The binder covers a surface of the K structural protein made largely of loops and strands, where a nonpolar patch of proline, leucine and valine is flanked by histidines and charged residues.

Target sequence: MSTDISVRSSSYQVEDRSWLVGTHGTDVTPSVTLDISKFTQNTHYPNGFIKSGTALGKVTATGLFGPYDNAASDGRETCVGLLFSSVRAIDTSTGSALTKVGGARFIHGAVNTANLPATVDANGKADLPLIVWL

Starting design, a 69-residue minibinder: GNSSRRRRRAEEYLREMLDEVGIEELESYLRFLEEVYRELAYSDDDDDDNRRNLKFAIEQIRIFLDRLR

Folding the sequences together gives this model.
């Protein structure tokens, strides 16, 4: 019982950006700060990550970003982009949700709608007039 | 309905795009959208919302570029 070689297991989140068609919109993706308290674990990060392609809304009072929700009244009822890269929403040392996480938003380009992590409704699509929904 | 709101949002995003990626990317994207639109014109799919949104985007980019020239 003297050998204790701990190989730290690294879990890799392979980026699944299969919703992206072509390269338009990928060279500049504006930065956002996500308010994780606006996301729901079982809905948005059941495996600890918020997936790229998640539709975003901006909380008017704080300027922070949460999930697009057409029924919201805090500003998130307007879709302002898709999350460009997946982000980890939990602190791996404690298992608790983070509070604020940096991200990038996709605002123009072409998407394969079948590969999005969640359906964007007609109002959300209209809010992103420079995205082509294939 | 929401047409004036959509035009304002398109203008806001086009200003952001111009600042971030420049006019050459915007012109390249317009050409790409025009090609996609021509391909959709041959389709009998019932998804007219996507075709309408695409036409709207093309028109807003053209208007925006015309004001720059």
């Amino acid at each position: 019982m003297s050998t204790d070689i701990s190989v730290r297991s690294s879990s890799y989140q392979v980026e699944d950006r299969s919703w992206l068609v072509g390269t338009h919109g990928t060279d500049v993706t504006p930065s956002v700060t996500l308010d994780i308290s606006k996301f729901t674990q079982n809905t948005h990060y059941p495996n600890g990550f918020i997936k790229s392609g998640t539709a975003l809304g901006k909380v008017t009072a704080t300027g922070l970003f949460g999930p697009y929700d057409n029924a919201a009244s805090d500003g998130r009822e307007t879709c302002v982009g898709l999350l460009f890269s997946s982000v980890r929403a939990i602190d791996t040392s404690t298992g608790s949700a983070l509070t604020k996480v940096g991200g990038a938003r996709f605002i123009h380009g072409a998407v394969n709608t079948a590969n999005l992590p969640a359906t964007v409704d007609a109002n959300g699509k209209a809010d992103l007039p420079l995205i082509v929904w294939l | 309905g929401n047409s004036s709101r959509r035009r304002r949002r398109a203008e806001e995003y086009l200003r952001e795009m111009l600042d971030e990626v420049g006019i050459e990317e915007l012109e390249s994207y317009l050409r790409f959208l025009e090609e996609v639109y021509r391909e959709l014109a041959y389709s009998d799919d019932d998804d007219d919302d996507n075709r309408r949104n695409l036409k709207f985007a093309i028109e807003q980019i053209r208007i925006f570029l015309d004001r720059l020239r």

All structures and outcomes described here are computed predictions, untested by experiment.

At the start, binder helix 1 runs across target A126 to L130 and reaches target V28. Helix 2 sets Y29 among target H24, H108, G109 and L130, while helix 3 meets target P129, L130 and W133. Each mutant is compared with its parent, the best design up to that point.

## Mutant 1: N50W and A57D

In the presence of N50W and A57D, predicted binding appears greatly diminished. In the parent, N50 hydrogen-bonds to the backbone of target W133, and A57 rests on target L130. The mutant cannot be placed reliably, so its contacts are unknown. A carboxylate beside leucine may be costly, but its effect cannot be separated from that of the bulky tryptophan.

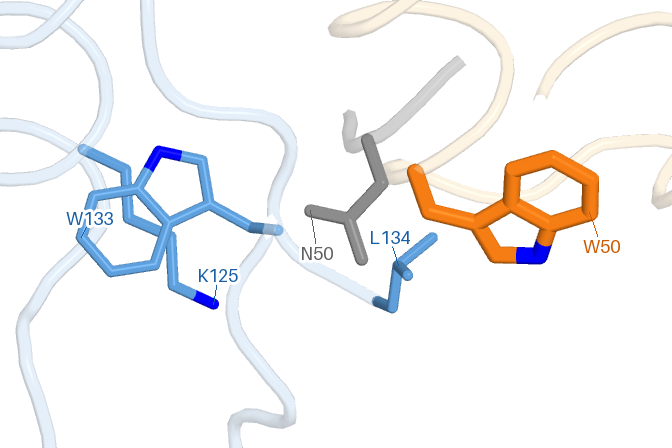
N50W near target K125, W133 and L134, with the old side chain gray, the new one orange and target residues blue. Here and below, any dashes link polar atoms that lie close in one sampled model; the text counts only contacts that most of the models share.

## Mutant 2: E20M

Under E20M, computed affinity moves upward. The helix 1 glutamate lies against target V28, whereas methionine reaches both V28 and P30. A flexible, nonpolar side chain probably suits this pair better than a charge. Although binder Y29 and A57 lose their packing against target L130, E20M is carried forward.

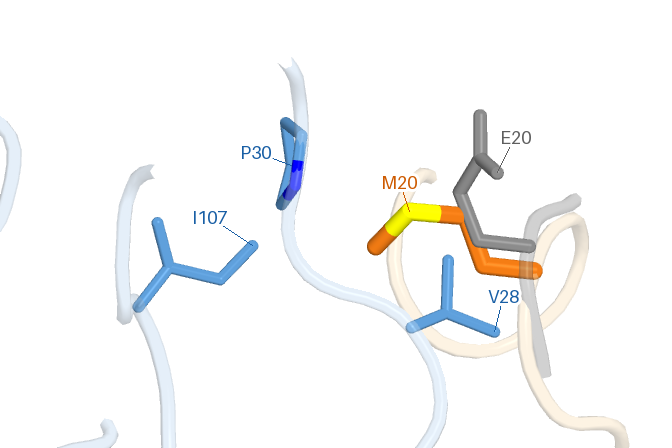
E20M with target V28, P30 and I107.

## Mutant 3: R5N

If R5N is applied, binding is expected to stay about level. Position 5 loses its salt bridge to target D127 and keeps no lasting contact. Binder R9 forms a bridge to the same aspartate, which may compensate. The parent is retained.

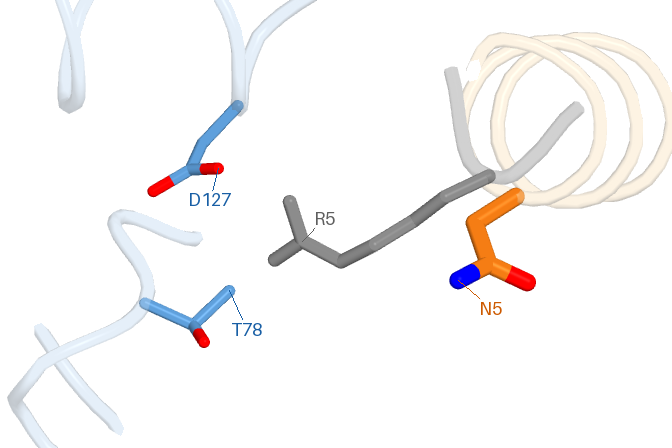
R5N with target T78 and D127.

## Mutant 4: Y13N

The binder with Y13N is predicted to outbind the parent. Tyrosine covers target L128, P129 and L130, while asparagine only grazes target T78 and V80. The binder shifts, giving up the R5 salt bridge, and its R6 gains hydrogen bonds to target N70 and the backbone of target E77 and N123. Removing the ring may let helix 1 settle more favorably. Y13N is kept.

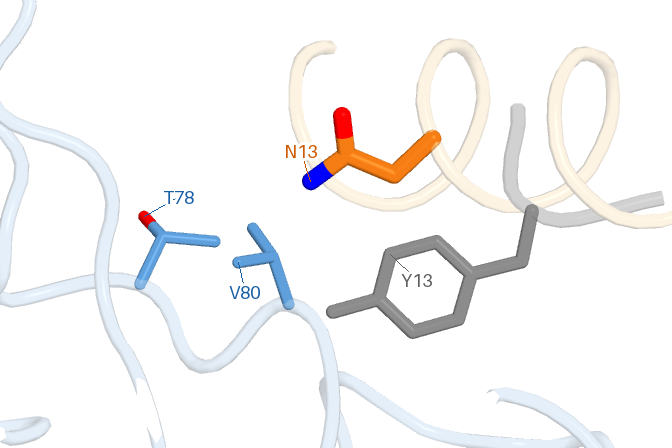
Y13N with target T78 and V80, the old binder superimposed on the new pose.

## Mutant 5: Y29H

With Y29H present, modelled binding appears much weaker. Histidine retains tyrosine's packing partners and its hydrogen bond to the backbone of target L130, but loses the bond to the backbone of target G109. It bonds to target H24, while binder E25 ceases to. The shorter ring plausibly cannot bridge both backbone sites.

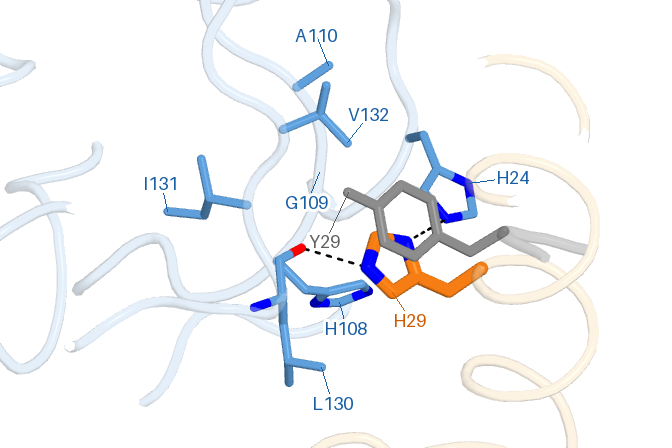
Y29H among target H24, H108, G109 and L130.

## Mutant 6: L54E

Under L54E, predicted affinity falls sharply. Both side chains lie against target V132, so the substitution brings a charge to a nonpolar contact, probably at a desolvation cost. The binder also moves, and R6 loses its bonds to target N70, E77 and N123 as R5 and R9 pick up other polar contacts.

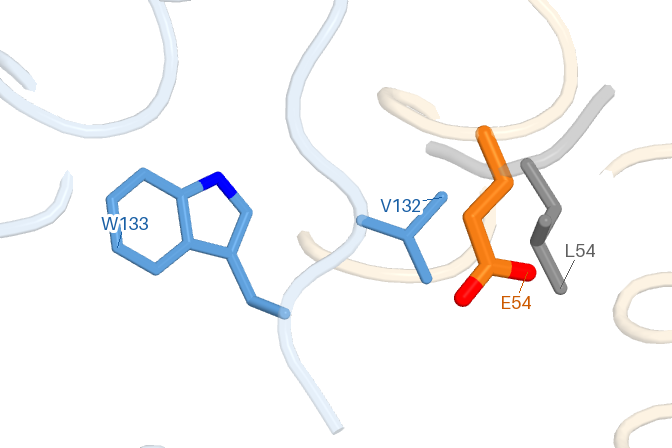
L54E with target V132 and W133.

## Mutant 7: A57L

If A57L is introduced, binding is expected to drop steeply. Alanine only brushes target P129, whereas leucine presses against target L130, and binder S28 replaces E25 in bonding to target H24. The added nonpolar contact does not explain the loss, though helix 3 may have little room here.

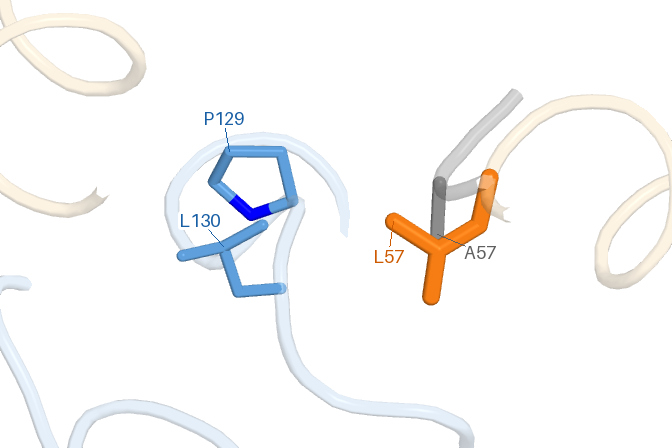
A57L with target P129 and L130.

## Mutant 8: N53R

The binder with N53R outperforms the parent in computed binding. Asparagine has no persistent partner, while arginine extends from helix 3 to lie against target K125. This adds packing but brings two positive charges together, so the contacts do not clearly account for the gain. N53R is carried forward.

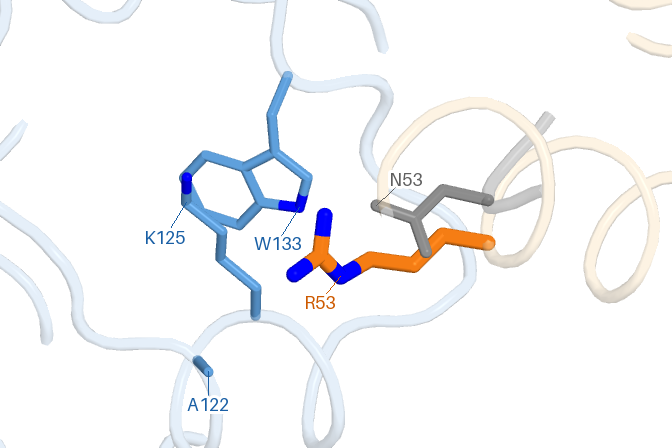
N53R with target A122, K125 and W133.

## Mutant 9: R6S and L54Y

In the presence of R6S and L54Y, predicted binding appears severely reduced. Serine forfeits arginine's hydrogen bonds to target Y68, N70 and E77 and its salt bridge to target D127. Tyrosine makes fuller contact with target V132 than leucine does, and the binder repositions. Either the lost polar network or the added bulk could be responsible.

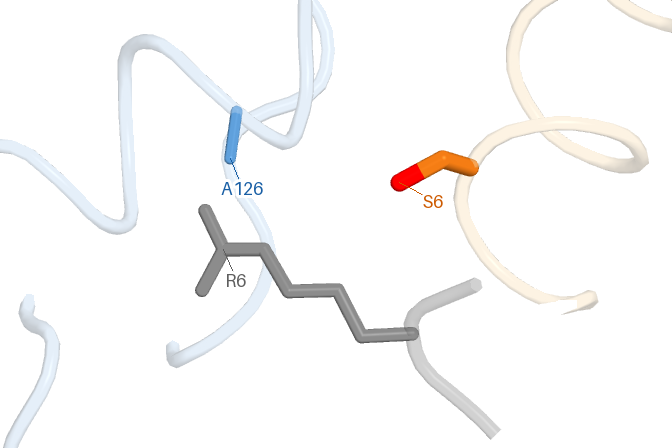
R6S with target A126, the old binder superimposed on the new pose.

## Mutant 10: N50R and A57G

Under N50R and A57G, modelled affinity rises. Position 50 trades its hydrogen bond to the backbone of target W133 for packing against target L134, and binder R53 leaves target K125 to bond to the W133 backbone. Position 57 stays marginal, skimming target V132 instead of P129, while binder F32 moves from target A110 to target V21 and G22. Relief of charge repulsion may contribute, but neither substitution can be credited alone. Both are kept.

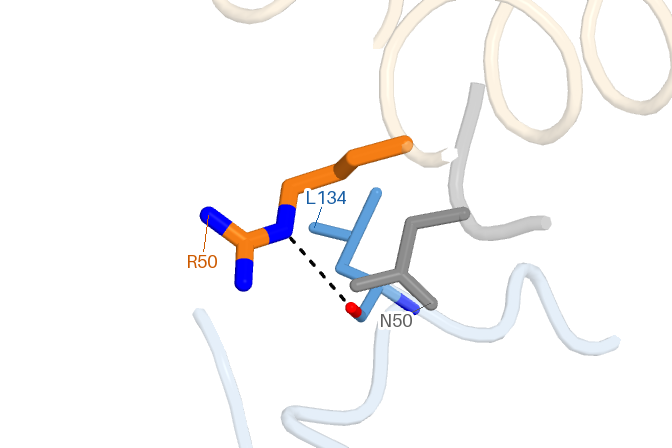
N50R with target L134, the old binder superimposed on the new pose.

## Mutant 11: V21A

If V21A is applied to the binder, binding is predicted to go down. Valine sits against target I107 and H108, whereas alanine scarcely reaches H108. Binder I61 also parts from target L130. The smaller side chain probably leaves this site underfilled.

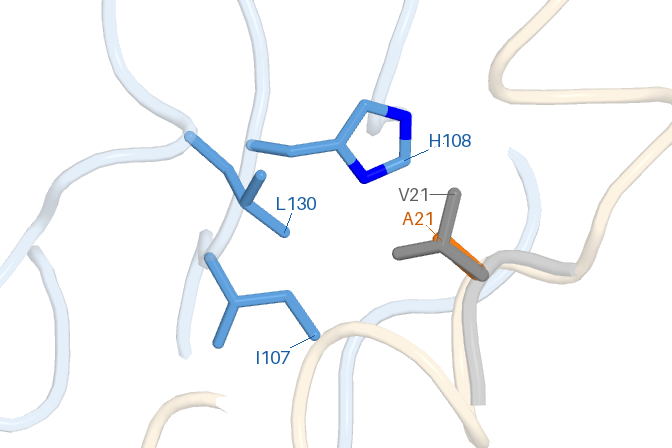
Binder V21A with target I107, H108 and L130.

## Mutant 12: Y29N and R50Q

The binder with Y29N and R50Q falls far short of the parent in predicted binding. N29 loses tyrosine's close packing and both backbone hydrogen bonds. Q50 gives up arginine's contact with target L134 and bonds to the backbone of target W133 in place of binder R53. Damage at position 29 would agree with mutant 5, although this pair does not isolate it.

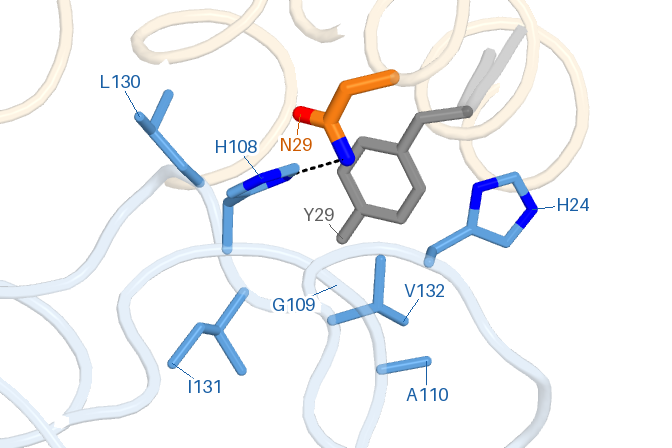
Y29N among target H24, H108, G109 and L130.

## Mutant 13: G1S

In the presence of G1S, computed binding appears essentially unaffected. Neither residue at the binder's N terminus makes a sustained contact with the target, and the parent stands.

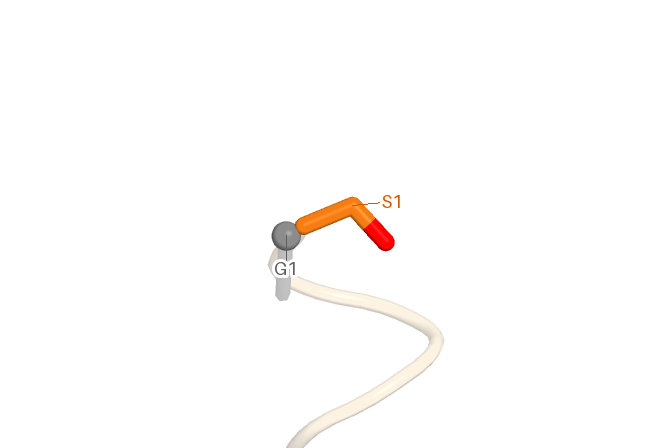
G1S, with no target residue close enough to be drawn.

## Mutant 14: Y29H

Under Y29H, now made in the current parent, predicted affinity moves far downward. Histidine still lies among target H24, H108 and G109 and gains a backbone-mediated bond to H24, but the bonds to the backbone of target G109 and L130 both disappear. Together with mutant 5, this suggests that ring packing cannot replace tyrosine's hydrogen bonding.

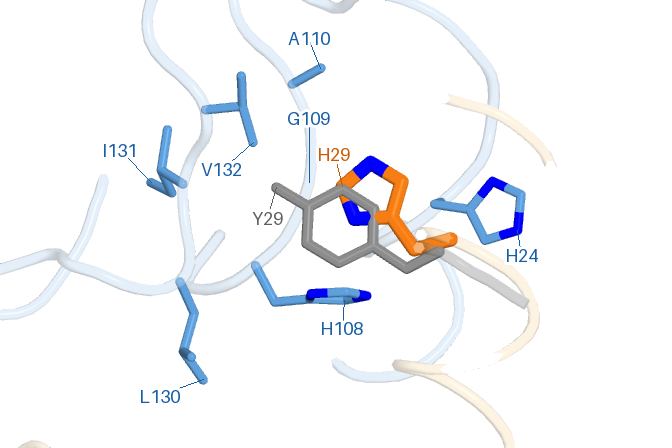
Y29H with target H24, H108, G109 and L130.

## Mutant 15: R6H

If R6H is applied, binding is expected to remain roughly flat. Arginine engages target N70, E77, N123 and D127, whereas histidine hydrogen-bonds to target T78 and D127 and rests on T78. One set of polar contacts apparently substitutes for the other. The parent keeps R6.

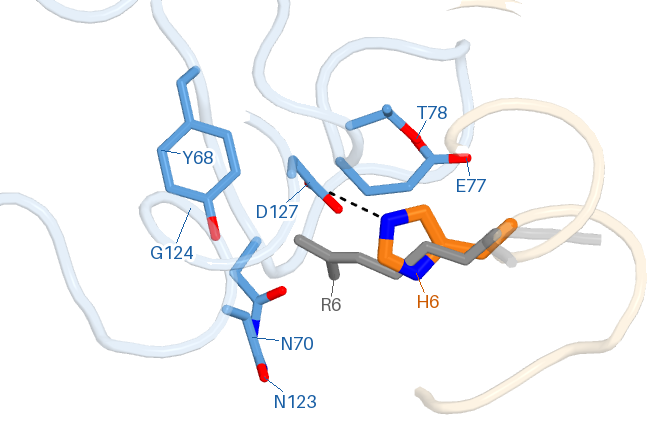
R6H with target N70, E77, T78, N123 and D127.

## Mutant 16: L18M and V21D

The binder with L18M and V21D is predicted to underperform the parent by a wide margin. M18 loses leucine's contact with target L130, and D21 only skims target V28 and H108, giving up valine's packing against target I107 and H108. The binder shifts, and R6 loses its bonds to target N70 and E77. Aspartate likely suits valine's site poorly, but either substitution may contribute.

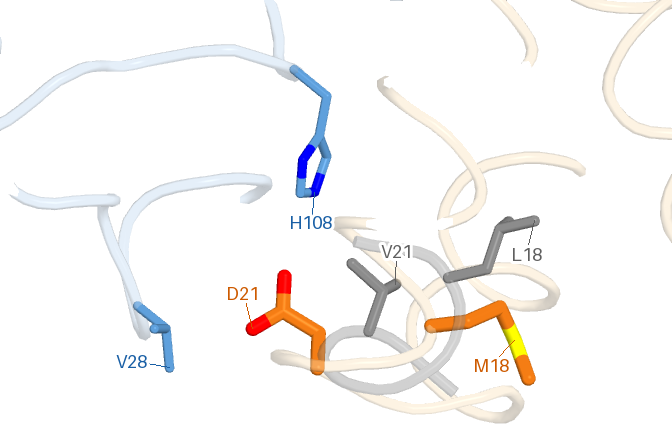
Binder V21D and L18M with target V28 and H108, the old binder superimposed on the new pose.

## Final design and target preferences

The best design is mutant 10, which carries Y13N, E20M, N50R, N53R and A57G. It is predicted to bind far better than the starting design, with a confidently modelled interface.

Final sequence: GNSSRRRRRAEENLREMLDMVGIEELESYLRFLEEVYRELAYSDDDDDDRRRRLKFGIEQIRIFLDRLR

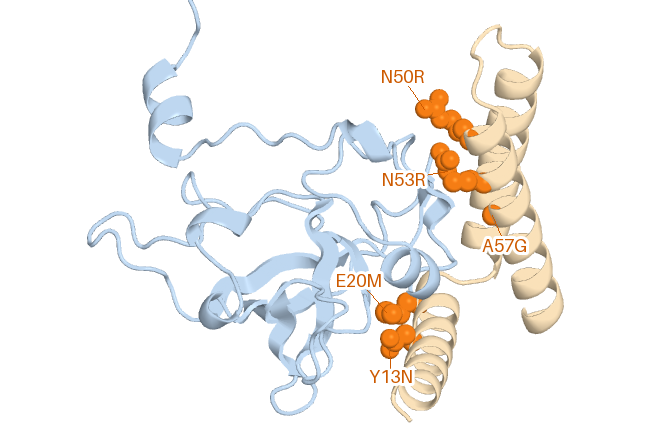
The final complex, with the target pale blue, the binder pale orange and side chains that differ from the start as orange spheres.

The predictions favor tyrosine at binder position 29, packed among target H24, H108 and G109 and bonded to the backbone of target G109 and L130. Around it they favor nonpolar side chains: M20 against target P30 and I107, and V21 against target I107 and H108. Binder L14, L18, I61 and F64 cover target L130, while F32 and L33 extend the packing, although none of these is varied alone.

At the edges, the predictions favor polar residues: arginine or histidine at binder position 6 near target D127, asparagine over tyrosine at 13, and arginine at 53 near the target's C terminus. Arginine at 50 and glycine at 57 are supported only as a pair. They disfavor replacing Y29, shrinking binder V21, placing glutamate at 54 beside target V132, and enlarging position 57, even when that adds a contact.